# Shaping a minibinder against a mycobacterial SCP2 domain

The target was an SCP2 domain-containing protein from Mycobacteriaceae. Its binding site combined aromatic and positively charged side chains on helices with the exposed edge of a short strand.

Target sequence: MTTIDDLMRRAAKMIAEDPEQARKFGGIYKFALDGEGGRTFIVDFTDDPRVTDGDGKAQCTISMTASDFIDVVEGRAGPRSLFFKGRLSISGDWRLAMRMRKLNKVMGGGHD

The starting minibinder, 68 residues long: SAAREAAERDLESIWRRVDGKNPAESLSPEEQRRLRAFFDYVDDGLPEELKRLLGPGAPEAFRKYRDD

A model of the two together, with the target as the first chain:
């Protein structure tokens, strides 16, 4: 069973193995996940790329349930569809949210 | 072009109204249609931009981390 901890570790591993690629992607993202197993964490793709548990500074905040987030990352749900249903909300720099959506599509999340 | 710039200004207004909110409660059906069309426009242009940003192998590299 995939957990938010699992996904945070995957992101941290991806960053650690190629921090220069992370810096090229850029942006500071906050994922505010609620519901069962939910938590807030920061993915910072700037000068010192890292994943940080808890609240913090961010340019773009993306909010949804932890269950929906796992479904999105695993390709079972589309973030565009969740957004228009009101299950995913975006605050701050919406251009960064679009960049994250495209990354998700490229990684095999083909749902809208 | 002037038409593109006007559309982008309109989208900025739409994004401000929906900031942190449910689009179904915050936007008219016409505004929602405009935003859906914007998603389509972004989808058409962005795969090449992502390749330039991250390199040709990035899609496969990111997929392997999904399974770990």
């Amino acid at each position: 069973m995939t957990t938010i901890d699992d996904l945070m570790r995957r992101a941290a591993k991806m960053i650690a193995e190629d921090p220069e690629q992370a810096r090229k992607f850029g942006g500071i993202y906050k994922f505010a996940l609620d519901g069962e197993g939910g938590r807030t964490f920061i993915v910072d793709f700037t000068d010192d790329p890292r994943v940080t548990d808890g609240d913090g500074k961010a340019q773009c905040t993306i909010s949804m349930t932890a269950s929906d987030f796992i479904d999105v990352v695993e390709g079972r749900a589309g973030p565009r569809s969740l957004f228009f249903k009101g299950r995913l909300s975006i605050s701050g720099d919406w251009r960064l949210a679009m960049r994250m959506r495209k990354l998700n599509k490229v990684m095999g999340g083909g749902h809208d | 072009s002037a038409a593109r710039e006007a559309a982008e200004r309109d989208l900025e207004s739409i994004w401000r109204r929906v900031d942190g909110k449910n689009p179904a409660e915050s936007l008219s059906p016409e505004e929602q249609r405009r935003l859906r069309a914007f998603f389509d426009y972004v989808d058409d242009g962005l795969p090449e931009e992502l390749k330039r940003l991250l390199g040709p192998g990035a899609p496969e590299a990111f997929r392997k981390y999904r399974d770990d």

Every structure and outcome here was computed, and none was measured at the bench. Each round changed the binder, beginning from the running best, the top-ranked design up to that point.

## The aromatic patch

In round 1, p.Trp15Leu/p.Arg63Glu shifted predicted binding unfavorably. Trp15, in the binder's first helix, had rested against the target's Phe83, Ile90, Trp94 and Met98. Arg63, in its fourth helix, had hydrogen-bonded to the backbone of target Val106 and touched Met107. The variant could not be placed reliably. Leucine may have been too small to fill the tryptophan's space, but the two changes were not tested separately.

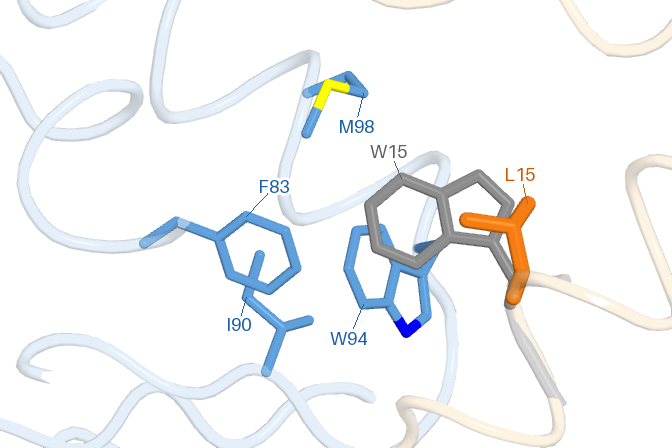
The p.Trp15Leu change, with the old side chain in gray, the new one in orange, and target Phe83, Ile90, Trp94 and Met98 in blue. These views use one predicted model apiece and draw its polar contacts as dashes; the discussion ignores those that don't recur across predictions.

In round 2, modelled binding strength for p.Leu35Ala seemed far lower than for the running best. Leu35, in the binder's second helix, had nestled against the target's Phe83 and Phe84, and with alanine no dependable binding arrangement emerged. A lone methyl group probably left a gap beside those rings.

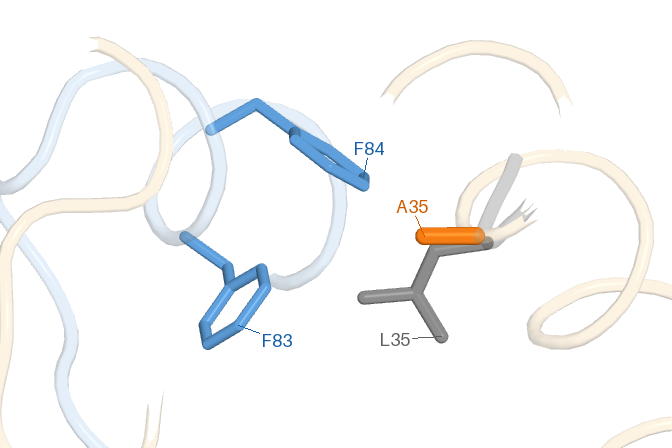
The p.Leu35Ala change beside target Phe83 and Phe84.

## The loop along the target's strand

The p.Asp19Glu/p.Tyr65Phe variant of round 3 was expected to bind much more weakly than the running best. The binder's loop residue Asp19 had hydrogen-bonded to target Ser91 and the backbone of Gly92. Its Tyr65, in helix 4, had lain against target Lys13, Met14 and Glu17, hydrogen-bonding to the last. The variant's position was uncertain. Either lengthening the acid or removing the tyrosine hydroxyl could have upset this hydrogen bonding.

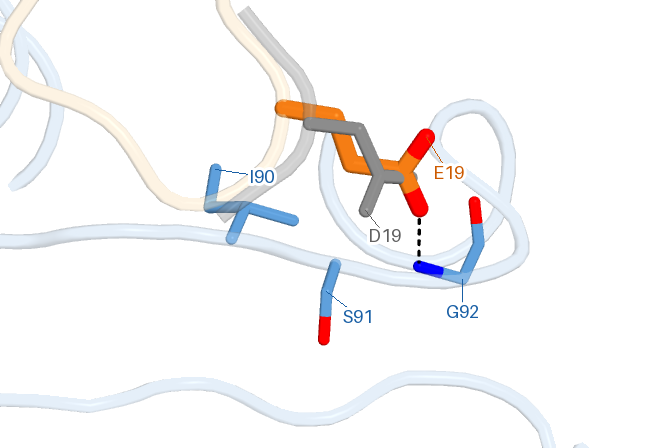
The p.Asp19Glu change with target Ile90, Ser91 and Gly92.

Placed in the running best in round 4, p.Asn22Arg/p.Asp40Leu shifted computed binding sharply for the worse. The binder's Asn22, in the loop, had touched target Gly86, while its Asp40, in helix 2, had formed a salt bridge with target Arg80. No convincing complex was obtained. Leucine cannot make that bridge, and both changes made the binder more positive, which may have suited this basic site poorly.

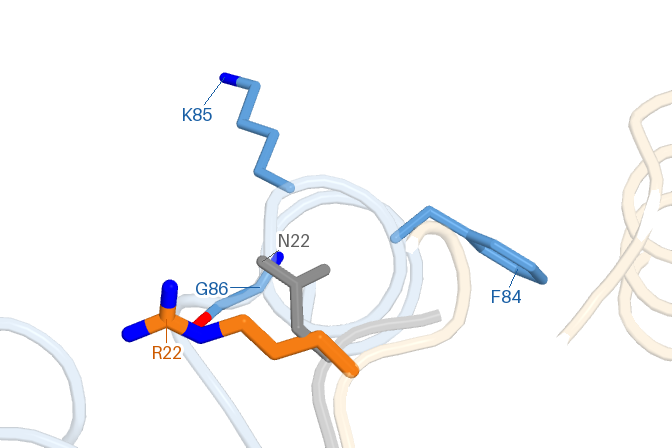
The p.Asn22Arg change near target Phe84, Lys85 and Gly86.

In round 5, predicted binding strength for p.Lys21Leu appeared far below that of the running best. This binder loop lysine had only grazed target Ser89, yet the variant had no trustworthy placement. The contacts did not explain so large a loss.

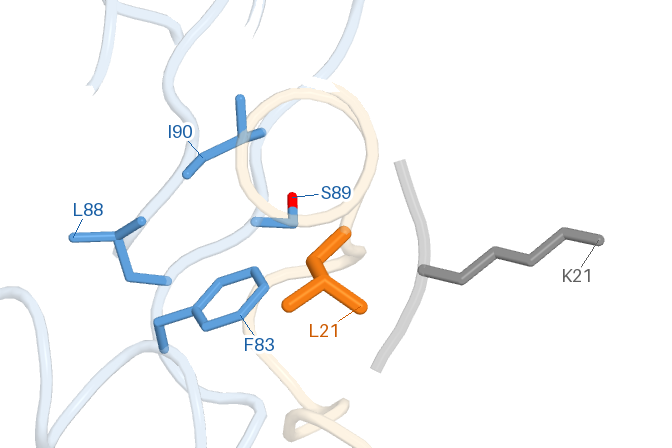
The p.Lys21Leu variant laid onto the earlier design's pose, with target Phe83, Leu88, Ser89 and Ile90.

## Helix 2 and the rim of the aromatic patch

Round 6's p.Arg34Lys variant was expected to bind more strongly than the running best, and it replaced the starting design. Neither side chain at this helix 2 position kept a lasting contact with the target. The charge was also unchanged, so the interface offered no clear reason for the gain.

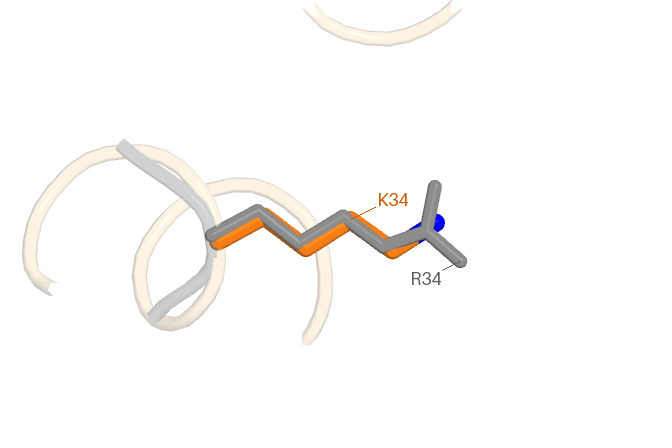
The p.Arg34Lys change, with no target residue close enough to be drawn.

In round 7, p.Pro23Tyr/p.Pro59Leu shifted predicted binding favorably, and both changes were carried forward. In the binder's loop, Tyr23 leaned on target Phe83 and Phe84, as proline had. In helix 4, Pro59 had touched target Val106, whereas Leu59 found no regular partner.

The binder also moved. Its Asp44 gained a salt bridge to target Arg80, its Tyr65 reached target Trp94, and the backbone hydrogen bond to Arg80 passed from binder Arg36 to Phe39. Binder Trp15 lost touch with target Met98, as did binder Asn22 with target Gly86. Tyrosine's broad ring plausibly suited the two phenylalanines, although this round could not credit either change alone.

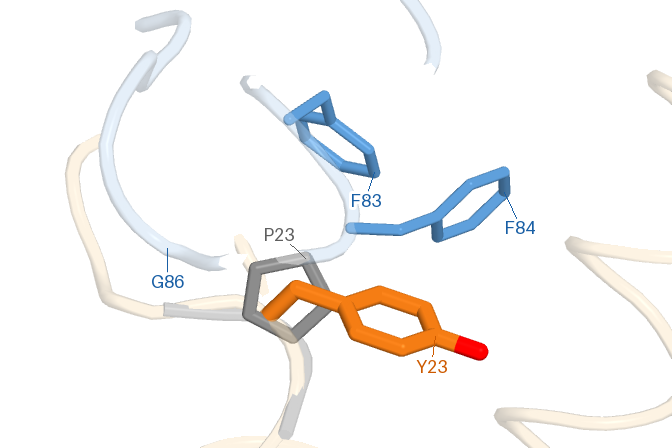
The p.Pro23Tyr change beside target Phe83, Phe84 and Gly86.

## Around the end of helix 1

In round 8, computed binding strength for p.Asp19His/p.Phe38Ile seemed far lower than for the running best. Binder Asp19 had held its hydrogen bonds to target Ser91 and Gly92, and Phe38, in binder helix 2, had covered target Met98. The variant settled into no reliable position. Histidine may have been too bulky for the strand's end, or the branched isoleucine a poor substitute for a flat ring.

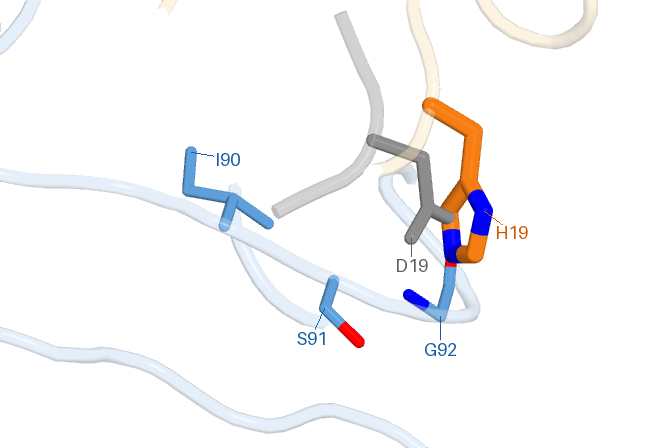
The p.Asp19His change with target Ile90, Ser91 and Gly92.

The p.Asp19Ser/p.Leu59Pro variant of round 9 was predicted to bind much more weakly than the running best. It shortened the side chain facing target Ser91 and Gly92 and restored proline where binder Leu59 had made no persistent contact. The resulting complex was too uncertain to show which change mattered.

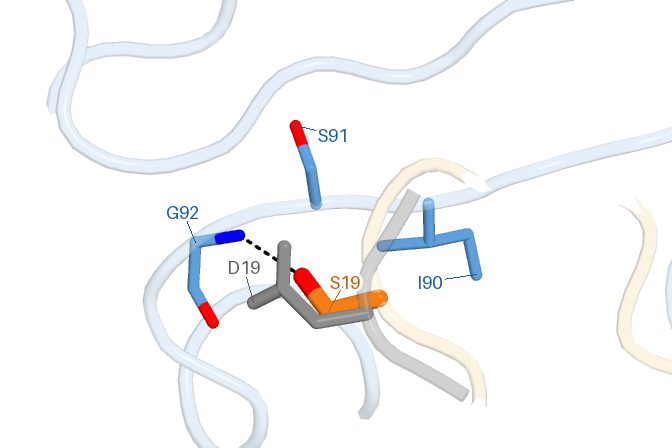
The p.Asp19Ser change of round 9, with target Ile90, Ser91 and Gly92.

In round 10, p.Asp19Ser alone left modelled binding about where it was, and the running best kept its aspartate. Serine preserved the hydrogen bond to the backbone of target Gly92 but gave up Ser91. Elsewhere, binder Asp67 gained a salt bridge with target Arg101. A small polar residue thus seemed tolerable here, at least with leucine at binder position 59.

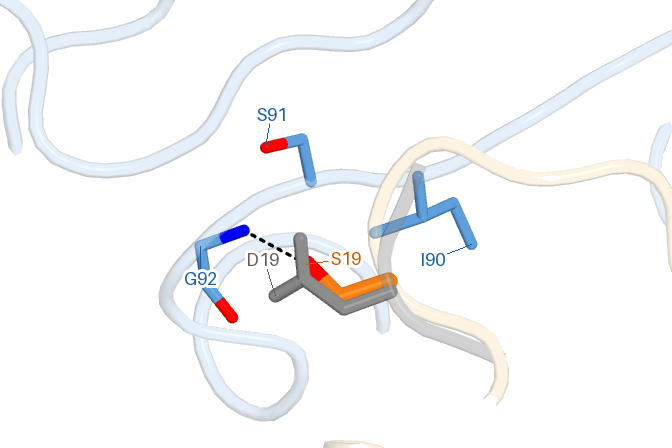
The p.Asp19Ser change of round 10, with target Ile90, Ser91 and Gly92.

In round 11, predicted binding strength for p.Arg17Lys/p.Leu59Pro looked higher than for the running best, and this variant took its place. Neither binder position, one in helix 1 and the other in helix 4, engaged the target consistently before or after, leaving the gain unexplained by contacts.

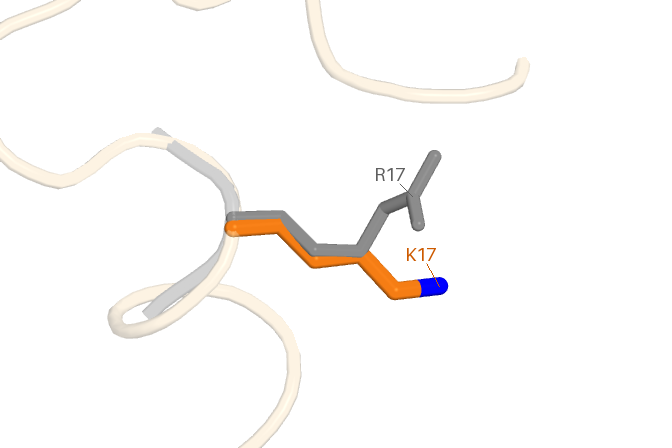
The p.Arg17Lys change, with no target residue near enough to be shown.

## Facing the target's helices

Round 12's p.Tyr23Arg variant was expected to bind far more weakly than the running best. Binder Tyr23 had lain against target Phe83 and Phe84, and arginine yielded no credible arrangement. Since both proline and tyrosine had fitted there, the position probably called for a largely nonpolar surface, which a flexible, charged side chain supplied poorly.

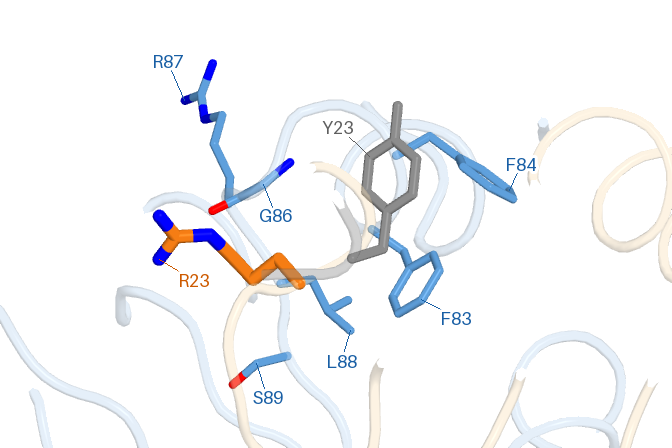
The p.Tyr23Arg change among target Phe83, Phe84, Gly86, Arg87, Leu88 and Ser89.

Introduced in round 13, p.Tyr23Gln/p.Arg66Glu shifted predicted binding very unfavorably. Glutamine removed the ring facing target Phe83 and Phe84, while glutamate reversed a charge in the binder's tail that had only brushed target Lys102. The variant could not be positioned with any certainty. This fitted a nonpolar preference at binder position 23, though the charge reversal may have contributed.

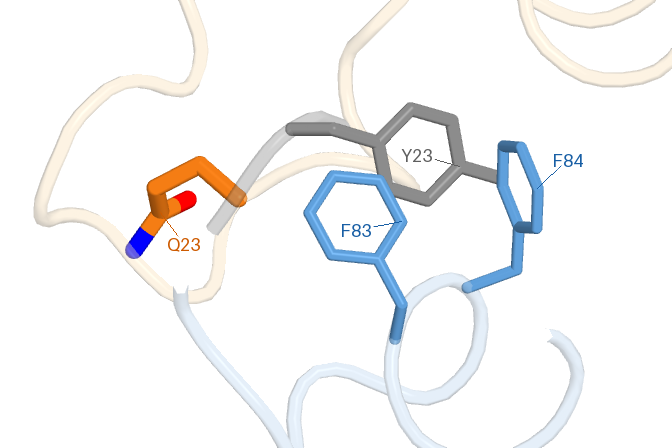
The p.Tyr23Gln change beside target Phe83 and Phe84.

In round 14, modelled binding strength for p.Phe38Tyr/p.Asp40Glu seemed far lower than for the running best. From binder helix 2, Phe38 had pressed on target Met98 and Asp40 had paired with target Arg80. Although both changes were conservative, no well-defined complex remained. A hydroxyl may have been unwelcome beside the methionine, or the longer acid may have misplaced its charge.

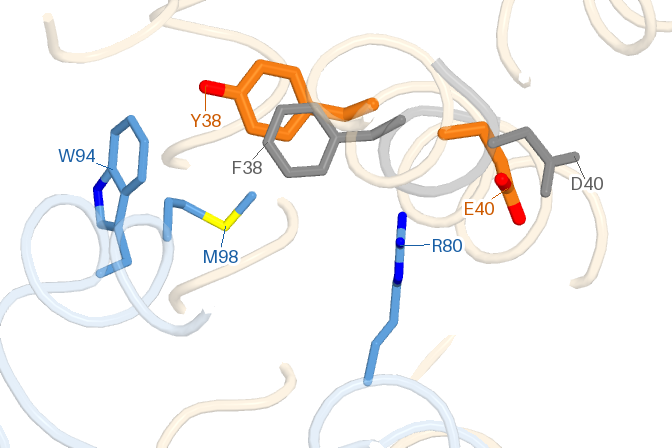
The p.Phe38Tyr/p.Asp40Glu changes with target Arg80, Trp94 and Met98.

## Hydrogen bonds at the strand edge

The p.Gly20Ser variant of round 15 was predicted to bind much more weakly than the running best. The binder's loop residue Gly20 had made a backbone-to-backbone hydrogen bond with target Ile90, and serine left the binder's placement unresolved. Glycine allows tight approaches and backbone angles that other residues resist, and the pairing may have depended on either.

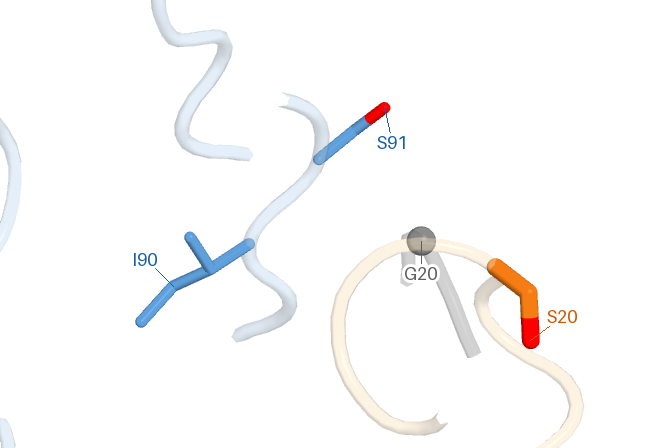
The p.Gly20Ser variant laid onto the earlier design's pose, with target Ile90 and Ser91.

In round 16, p.Asp19Ser, placed in a running best that now carried Lys17 and Pro59, shifted computed binding sharply for the worse. Serine kept the hydrogen bonds to target Ser91 and Gly92 but no longer packed against Ser91, and the binder moved. Its Trp15, Val42 and Tyr65 gained contacts with target Met98, Lys102 and Met14, respectively. Meanwhile, target Arg80 lost its bonds to binder Phe39 and Asp44, and target Trp94 lost binder Tyr65.

Those losses may have outweighed the gains. Together with rounds 9 and 10, this suggested that the effect of serine depended on the rest of the binder: it was tolerated alongside Leu59 but fared badly both times alongside Pro59.

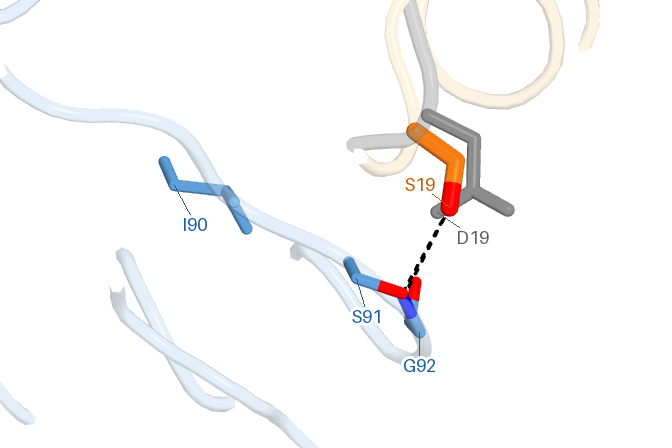
The p.Asp19Ser change of round 16, with target Ile90, Ser91 and Gly92.

## The interface as a whole

The best design overall came from round 11: SAAREAAERDLESIWRKVDGKNYAESLSPEEQRKLRAFFDYVDDGLPEELKRLLGPGAPEAFRKYRDD

It differed from the start by p.Arg17Lys/p.Pro23Tyr/p.Arg34Lys, with position 59 back at proline. Its predicted binding was far better than that of the starting design, and its interface was modelled with confidence.

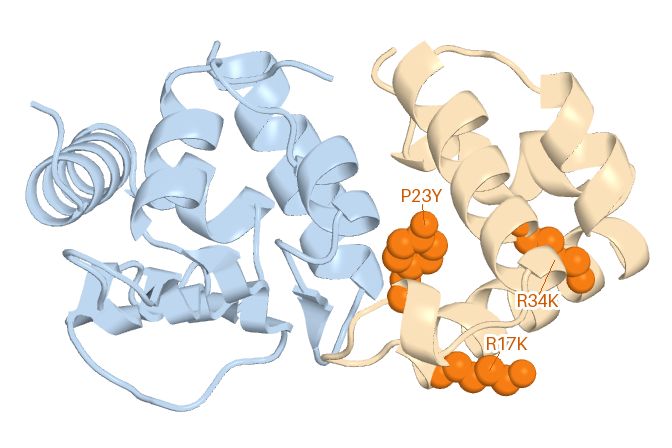
The whole final complex, with the target in pale blue, the binder in pale orange, and side chains that differ from the start as orange spheres.

The predictions favored a binder that covered the target's Phe83, Phe84, Ile90, Trp94 and Met98 with large hydrophobic side chains. The binder's Leu11, Trp15, Tyr23, Leu35, Phe38, Phe39 and Tyr65 supplied that surface. Along the target's strand, they favored glycine at binder position 20 for backbone pairing and aspartate at 19 for hydrogen bonding. Acidic residues completed the interface, with binder Glu12 facing target Arg95, binder Asp40, Asp43 and Asp44 gathered around target Arg80, and Asp43 also reaching target Arg101. Away from firm contacts, the preferred design carried lysine at positions 17, 21 and 34, for reasons the structures did not reveal.

The predictions argued against shrinking the binder's Leu35, putting arginine at position 23, adding a side chain at 20, swapping Lys21 for leucine or relying on serine at 19. Changes to its Trp15, Phe38 and Asp40 were tried only in pairs, but every such variant fared worse, so the predictions favored keeping those residues too.